Mutating a minibinder against a phosphoesterase

Target phosphoesterase: MRLMIASDIHGSAFYCRQMLNAYEREKADRLLLLGDILYHGPRNDLPREYAPKEVIGMLNSGRENLLCVRGNCDTEVDQMVLKFPIMAEYCLLNLDGQTIFAAHGHNMNPDHLPMLKKGDILLNGHTHIPACEEREEYIYMNPGSVSIPKENSAHSYMIYDEHLFEWKDMNGEVYNTWKTNTHC

Starting binder: MRLERRRERRIIRDPFDDDDDGEIIREAEGVKDLETNEVEITIHREWRHRGKLIKETIRERLKL

Folding the sequences together gives this model.
């Protein structure tokens, strides 16, 4: 399975559109959203072309390809208008023998770990900073923010395919990679 | 008239804020007219920025 991973759209119609164009260009089978879809945090500047209504329309139009976990800005009210499930607190993926624990990161994160086995990936958004860190007991990964990158990072997404994780900017240029263990 | 209501209050922390500015309180209400599929969303937010209390109300109306 070729999986695209993105996070923290925060209502930007501009970057949501770029993300969805990237999804089509990448020919991914599914898009995993790590939360914070429609509304921005009030201490951040508004992202370019902040328009939650347009984001709703774009995501609902392609809803069949979406997997999603709940972010700290997502509410039951957002679920009333998004026509795909957004309220899961986490999801577990097994991709070619690699276990991935995906959560937004506001509750389950490096300071409050879920139950992970050595070699498992903790996949978070929330920080708006791309990351790939091999830690002693697990691997920490973050796609960064599609819309509001921090610490001069790229507007960014990840692709997983065939034991390879790639971090890409919105032009599709790879700027980081990580290979899984190919041993079963 | 048939209405569906949802309401949720959240306490939100920005991972890059200094701890002293405190938390963001967000309270959202959605009212959906089940006959027309129109939804009215009201969001109240309250936070402190450099000691000042800021309150904000956002209202949206859309048809599904």
């Amino acid at each position: 399975m070729r999986l695209m991973i993105a996070s923290d759209i925060h209502g930007s119609a501009f970057y949501c559109r770029q993300m969805l164009n990237a999804y089509e260009r990448e020919k991914a089978d599914r898009l995993l959203l790590l939360g914070d879809i429609l509304y921005h945090g009030p201490r951040n500047d508004l992202p370019r072309e902040y328009a939650p209504k347009e984001v709703i329309g774009m995501l609902n139009s392609g809803r069949e390809n979406l997997l999603c976990v709940r972010g700290n800005c997502d509410t039951e009210v957002d679920q009333m208008v998004l026509k795909f499930p957004i309220m899961a607190e986490y999801c577990l993926l097994n991709l070619d023998g690699q276990t991935i624990f995906a959560a937004h990161g506001h509750n389950m994160n490096p300071d409050h770990l879920p139950m992970l086995k050595k070699g498992d990936i903790l996949l978070n958004g929330h920080t708006h900073i791309p990351a790939c860190e091999e830690r002693e007991e697990y691997i920490y990964m973050n796609p960064g923010s599609v819309s509001i990158p921090k610490e001069n990072s790229a507007h960014s997404y990840m692709i997983y395919d065939e034991h390879l994780f790639e971090w890409k900017d919105m032009n599709g240029e790879v700027y980081n990679t990580w290979k899984t263990n190919t041993h079963c | 008239m048939r209405l569906e209501r949802r309401r949720e209050r959240r306490i939100i922390r920005d991972p890059f804020d200094d701890d002293d500015d405190g938390e963001i309180i967000r309270e959202a209400e959605g009212v959906k007219d089940l006959e027309t599929n129109e939804v009215e969303i009201t969001i109240h937010r309250e936070w402190r920025h450099r000691g000042k209390l800021i309150k904000e109300t956002i209202r949206e109306r859309l048809k599904l």

Every structure and binding outcome described here was computed rather than measured.

1. With E8H/I41S in the binder, predicted affinity fell below that of the starting design. E8 had formed a salt bridge with target R70 and a hydrogen bond to the backbone of target E76, while I41 lay against target V77. The mutant could not be placed reliably, so either the lost charge or the lost hydrophobic contact may have been responsible.

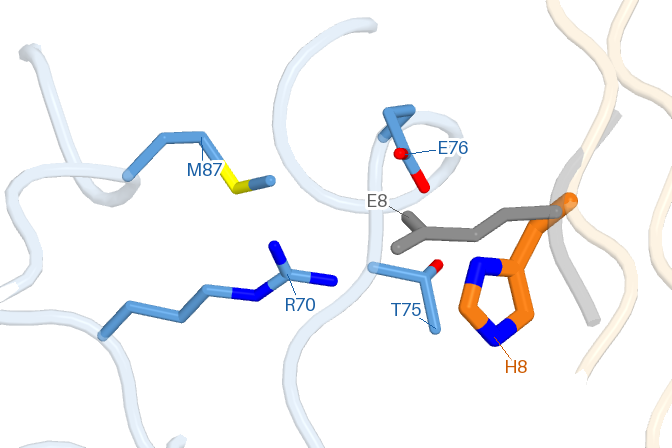
E8H with target R70, T75, E76 and M87, showing the old side chain in gray, the new in orange and the target's residues in blue. Dashes in these pictures mark polar contacts in a single prediction; a bond that most other predictions lack is treated as absent in the text.

2. P15D/I43V gave a looser predicted binder than the starting design. P15 had rested on target H126 and binder I43 on target Y39, and neither replacement kept a steady contact. Valine was probably too short to reach the tyrosine, though the loop mutation may also have counted.

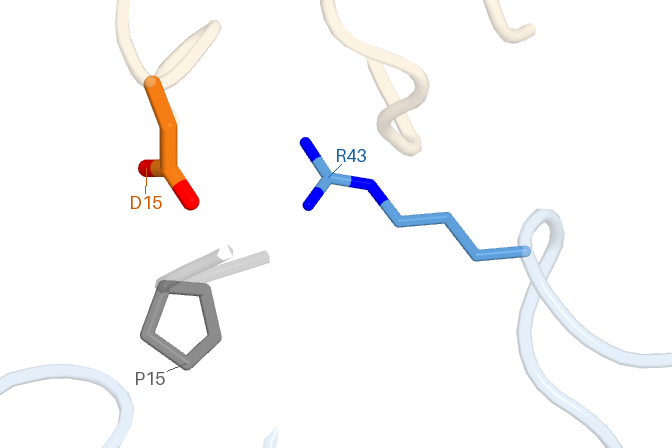
P15D near target R43, with the old binder superimposed on the new pose.

3. For I12G/D21Y, modelled binding was about equal to that of the starting design. Glycine gave up the contact with target N72, and tyrosine only grazed target R43, where D21 had made a backbone hydrogen bond. The binder shifted, bringing its E23, E56 and I58 against target P42, H40 and Y39, respectively, which may have compensated. Neither mutation was kept.

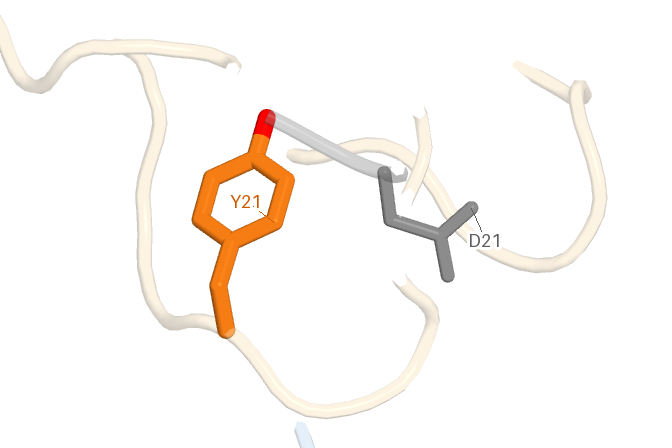
D21Y, with the old binder superimposed on the new pose.

4. Bearing F16D, the binder was predicted to bind with much the same strength, and the mutation was not retained. The phenylalanine had packed against target T127, I129 and K150, whereas the aspartate paired with the charge of that lysine. One kind of contact apparently stood in for the other.

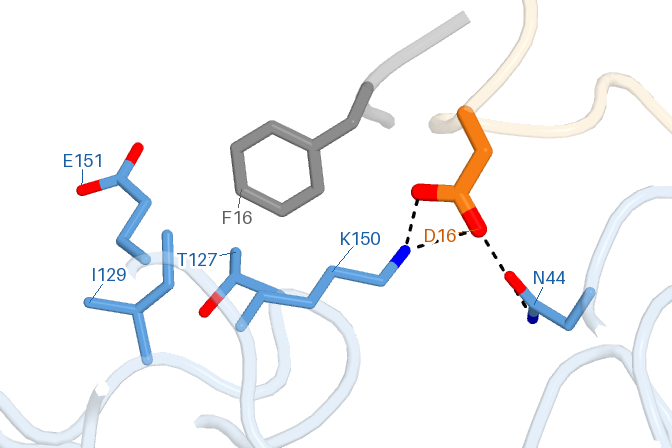
F16D with target T127, I129 and K150.

5. With A28F/L62A, predicted binding worsened sharply. A28 had sat against target V77, and L62 against target I56 and V81. No dependable pose emerged, but a ring may have crowded the first site while alanine left the second underfilled.

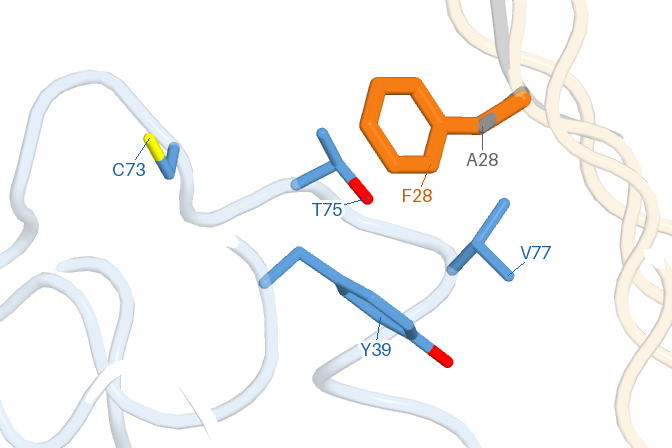
A28F with target Y39, C73, T75 and V77.

6. When W47L/L64W went in, computed affinity dropped. Leucine at 47 kept the contact with target P42 but lost target R43. Tryptophan at 64 spread beyond target V81 to I56, N60 and K83, yet the pair was still a net loss, perhaps because a broad aromatic face at 47 suited the target's arginine.

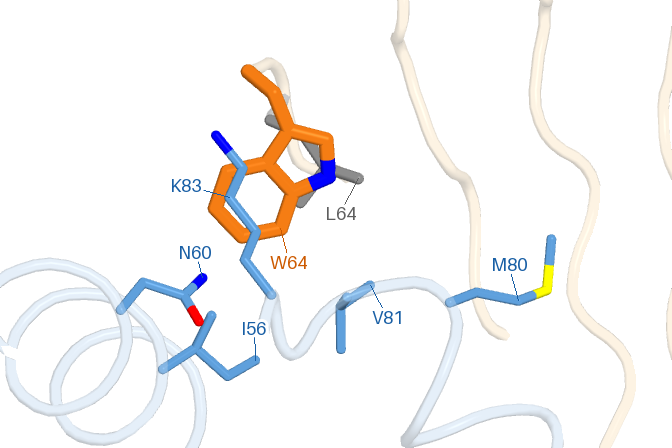
L64W with target I56, N60, V81 and K83.

7. The I12L/D21P mutant was about as tight a predicted binder as the starting design, which remained the best design so far. Leucine lay against target N72 as isoleucine had. Proline lost the backbone hydrogen bond to target R43, and binder E60 lost its salt bridge to target K53, suggesting that neither link was essential.

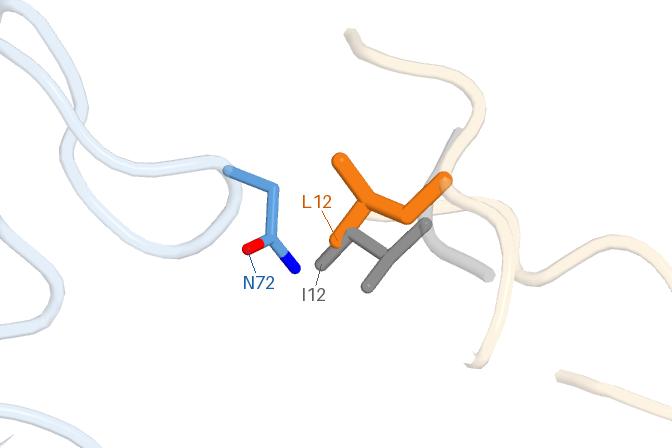
I12L beside target N72.

8. For E8K/R10K, binding was expected to be worse than for the starting design. Reversing the charge at 8 replaced the salt bridge to target R70 with a likely repulsion. K10 gained a hydrogen bond to the backbone of target N72, but kept a second positive charge beside that same arginine.

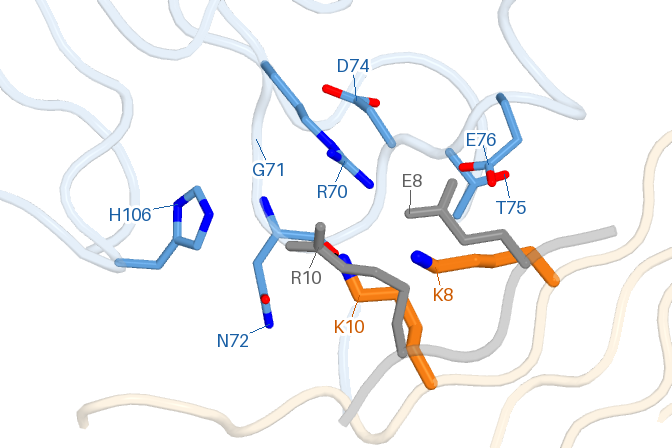
E8K/R10K with target R70, N72, T75 and E76.

9. Carrying E29L/L64E, the binder was predicted to bind far less strongly. E29 had only brushed target V77, while L64 had packed against target V81. The mutant's placement was uncertain, but a carboxylate facing that hydrophobic surface was a plausible cause.

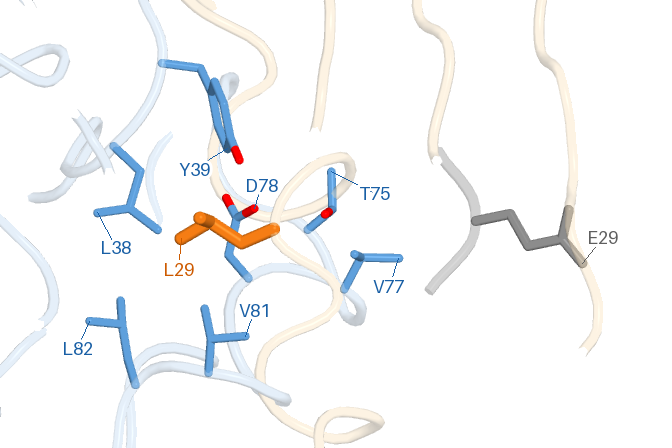
E29L with target Y39, V77, D78 and V81, the mutant superimposed on the earlier design's pose.

10. With D14H/D17E, predicted binding held, and the starting design stayed. Histidine made a hydrogen bond to target N72, whereas D14 had scarcely reached target N44. E17 lost the salt bridge that D17 had made with target R43, so gain and loss may have cancelled.

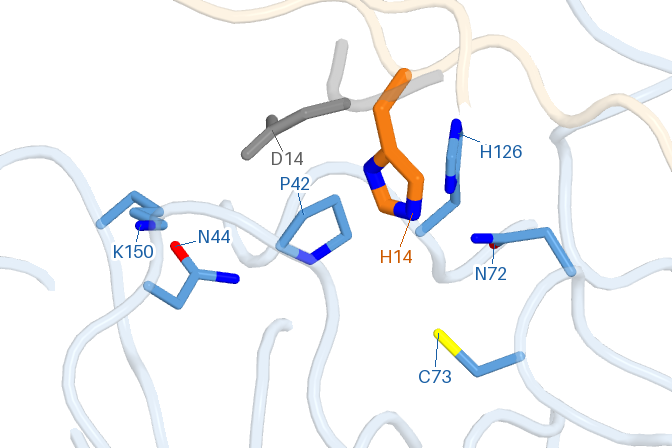
D14H with target N44, N72 and H126.

11. Putting R10Q/D14E into the binder raised its predicted affinity. R10 had held a positive charge close to target R70; the neutral glutamine instead hydrogen-bonded to the backbone of target N72 and D74 and lay against T75. E14 also bonded to target N72, despite approaching the like charge of target D36. Less repulsion at the arginine and the added hydrogen bonds could both have helped. This became the best design so far.

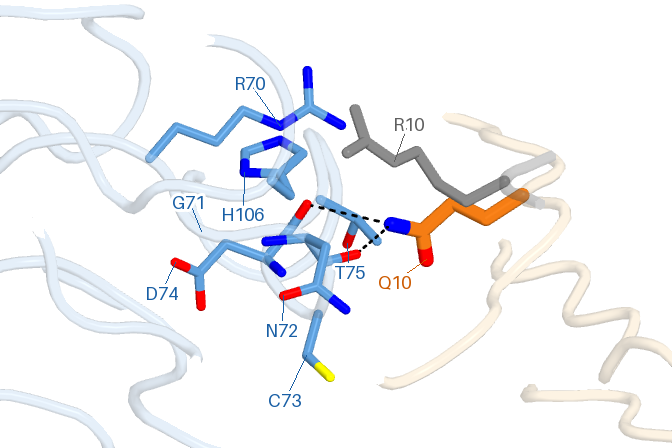
R10Q with target R70, N72, D74 and T75.

12. I41L/L64F, added to that design, made a looser binder in the prediction. Residue 41 moved from target V77 to V81, and F64 touched target K83 as well as V81. Farther away, binder E8 lost its salt bridge to target R70 and binder E14 its hydrogen bond to target N72. Reshaping the hydrophobic patch may have disturbed the polar one.

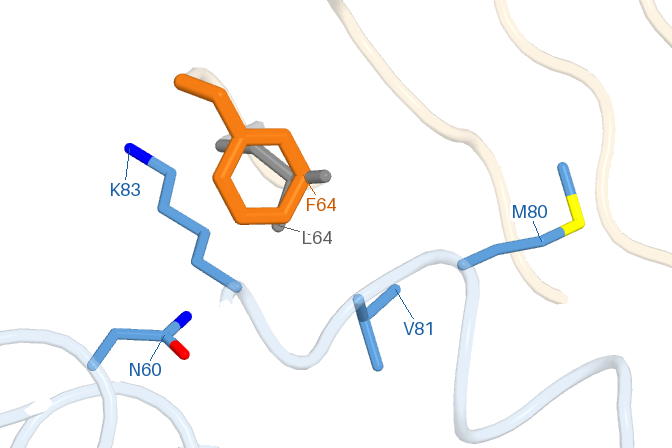
L64F with target N60, M80, V81 and K83.

13. For H49Q, modelled binding was better than that of the best design so far, and the mutation was carried forward. Histidine had made no steady contact, and glutamine only skimmed target R43. The benefit was probably indirect, since that arginine gained a salt bridge to binder D21 and recovered a backbone hydrogen bond with binder R48.

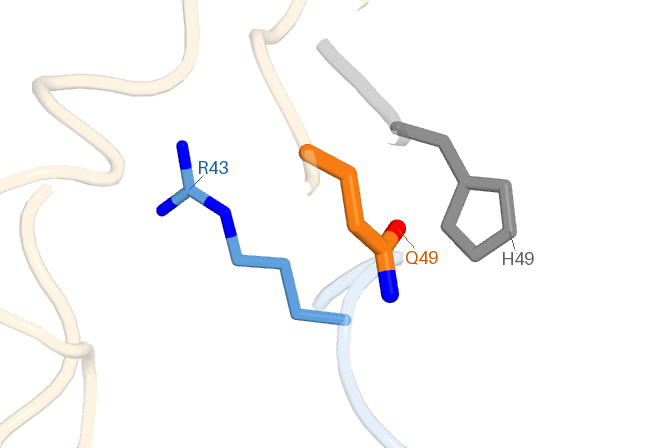
H49Q beside target R43.

14. Bearing F16I/D18E, the binder was expected to bind less strongly. F16 had lain on target T127 and K150, but isoleucine met target R43 instead, and binder D21 lost its contacts with that arginine, salt bridge included. Residue 18 made no steady contact in either form, though it could have contributed to rearranging the loop.

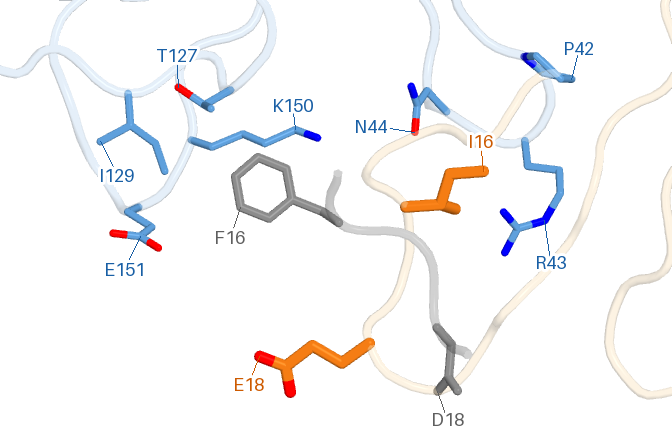
F16I/D18E with target R43, T127 and K150.

15. With E23G/R45K, computed binding became much worse. Lysine kept the hydrogen bond to the backbone of target H40 but lost the arginine's packing against target P42. Residue 23 hardly touched the target either way, yet its neighbours D21 and G22 lost backbone hydrogen bonds to target R43. Glycine may have loosened the strand, compounding the lost packing.

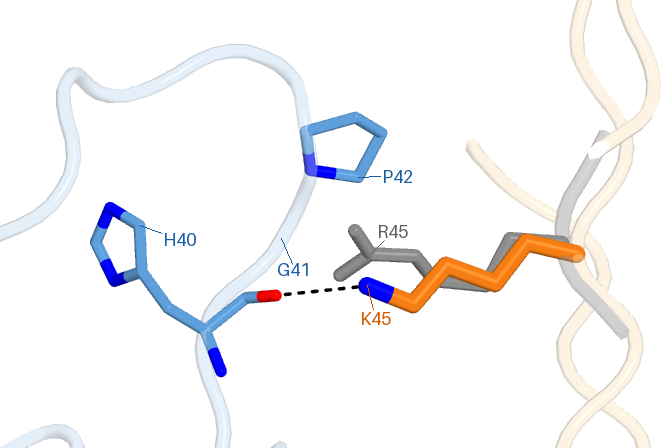
R45K with target H40, G41 and P42.

16. When R7M was introduced, predicted affinity fell. The arginine had only grazed target V77, and methionine made no steady contact, so the local contacts did not explain the result. Elsewhere, binder F16 left target K150 and binder D21 lost its salt bridge to target R43.

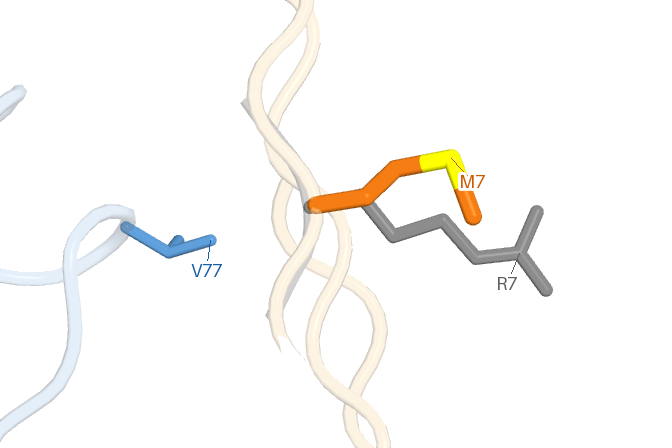
R7M near target V77.

17. D17E/E60L produced a tighter predicted binder than the best design so far, and both mutations were kept. E17 gave up the salt bridge to target R43, while residue 60 exchanged one with target K53 for packing against target Y39 and P52. Leucine suited those two rings and was the likelier source of the gain, although neither mutation was tested alone. Binder Q10 also switched its hydrogen bonding from the target's backbone at N72 and D74 to R70.

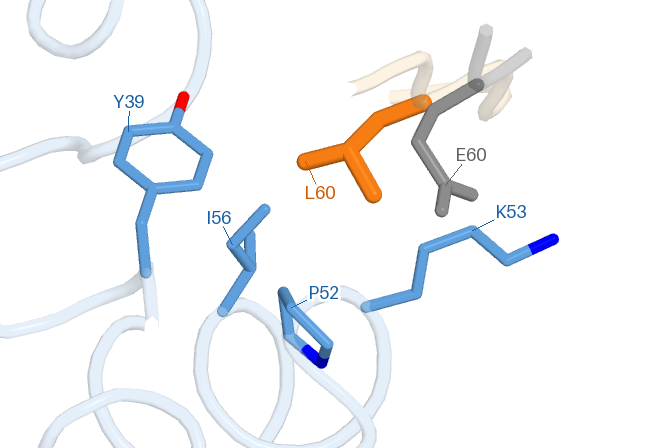
E60L with target Y39, P52, K53 and I56.

The best design overall carried R10Q/D14E/D17E/H49Q/E60L. Its interface was modelled with confidence, and its predicted binding was far better than at the start.

Final binder: MRLERRRERQIIREPFEDDDDGEIIREAEGVKDLETNEVEITIHREWRQRGKLIKETIRLRLKL

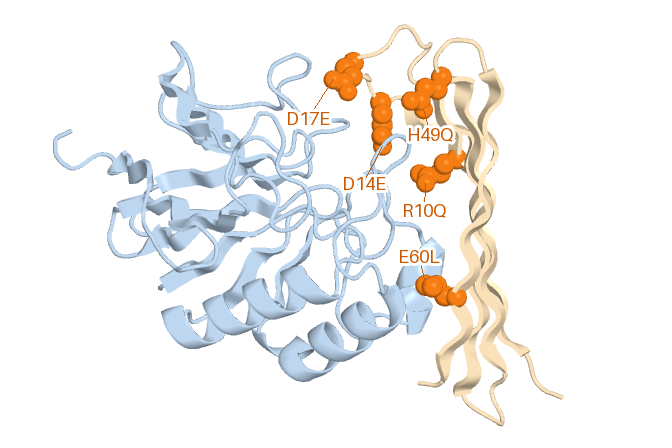
The final complex, with the target in pale blue, the binder in pale orange and the side chains that differ from the start as orange spheres.

The predictions favored a closely fitted hydrophobic face on the binder's strands: A28, V39, I41, L62 and L64 over target I56, V77 and V81, with I43, I58 and L60 around target Y39. A small residue at 28 and aliphatic ones elsewhere seemed to suit it. Mutants that enlarged 28, reshaped 41, shortened 43 or 62, or made 64 aromatic or acidic all fared worse, though each carried two mutations.

Around target R70 and N72, the predictions favored an acid at binder position 8, a neutral hydrogen-bonding side chain at 10 and a polar one long enough to reach from 14, with binder R26 bonding to the target's backbone. Positive charge at 8 and 10 looked best avoided.

Along the target's loop from H40 to R43, they favored binder R45 and W47 for packing, glutamine at 49 and a nearby acid to pair with the target's arginine, a role that D20 filled in the final design. Binder positions 12, 16, 17 and 21 tolerated some substitutions. Strand positions 7, 23 and 29 hardly met the target, yet every mutant that replaced their charged side chains lost predicted affinity, so sparse contact did not make a position safe to change.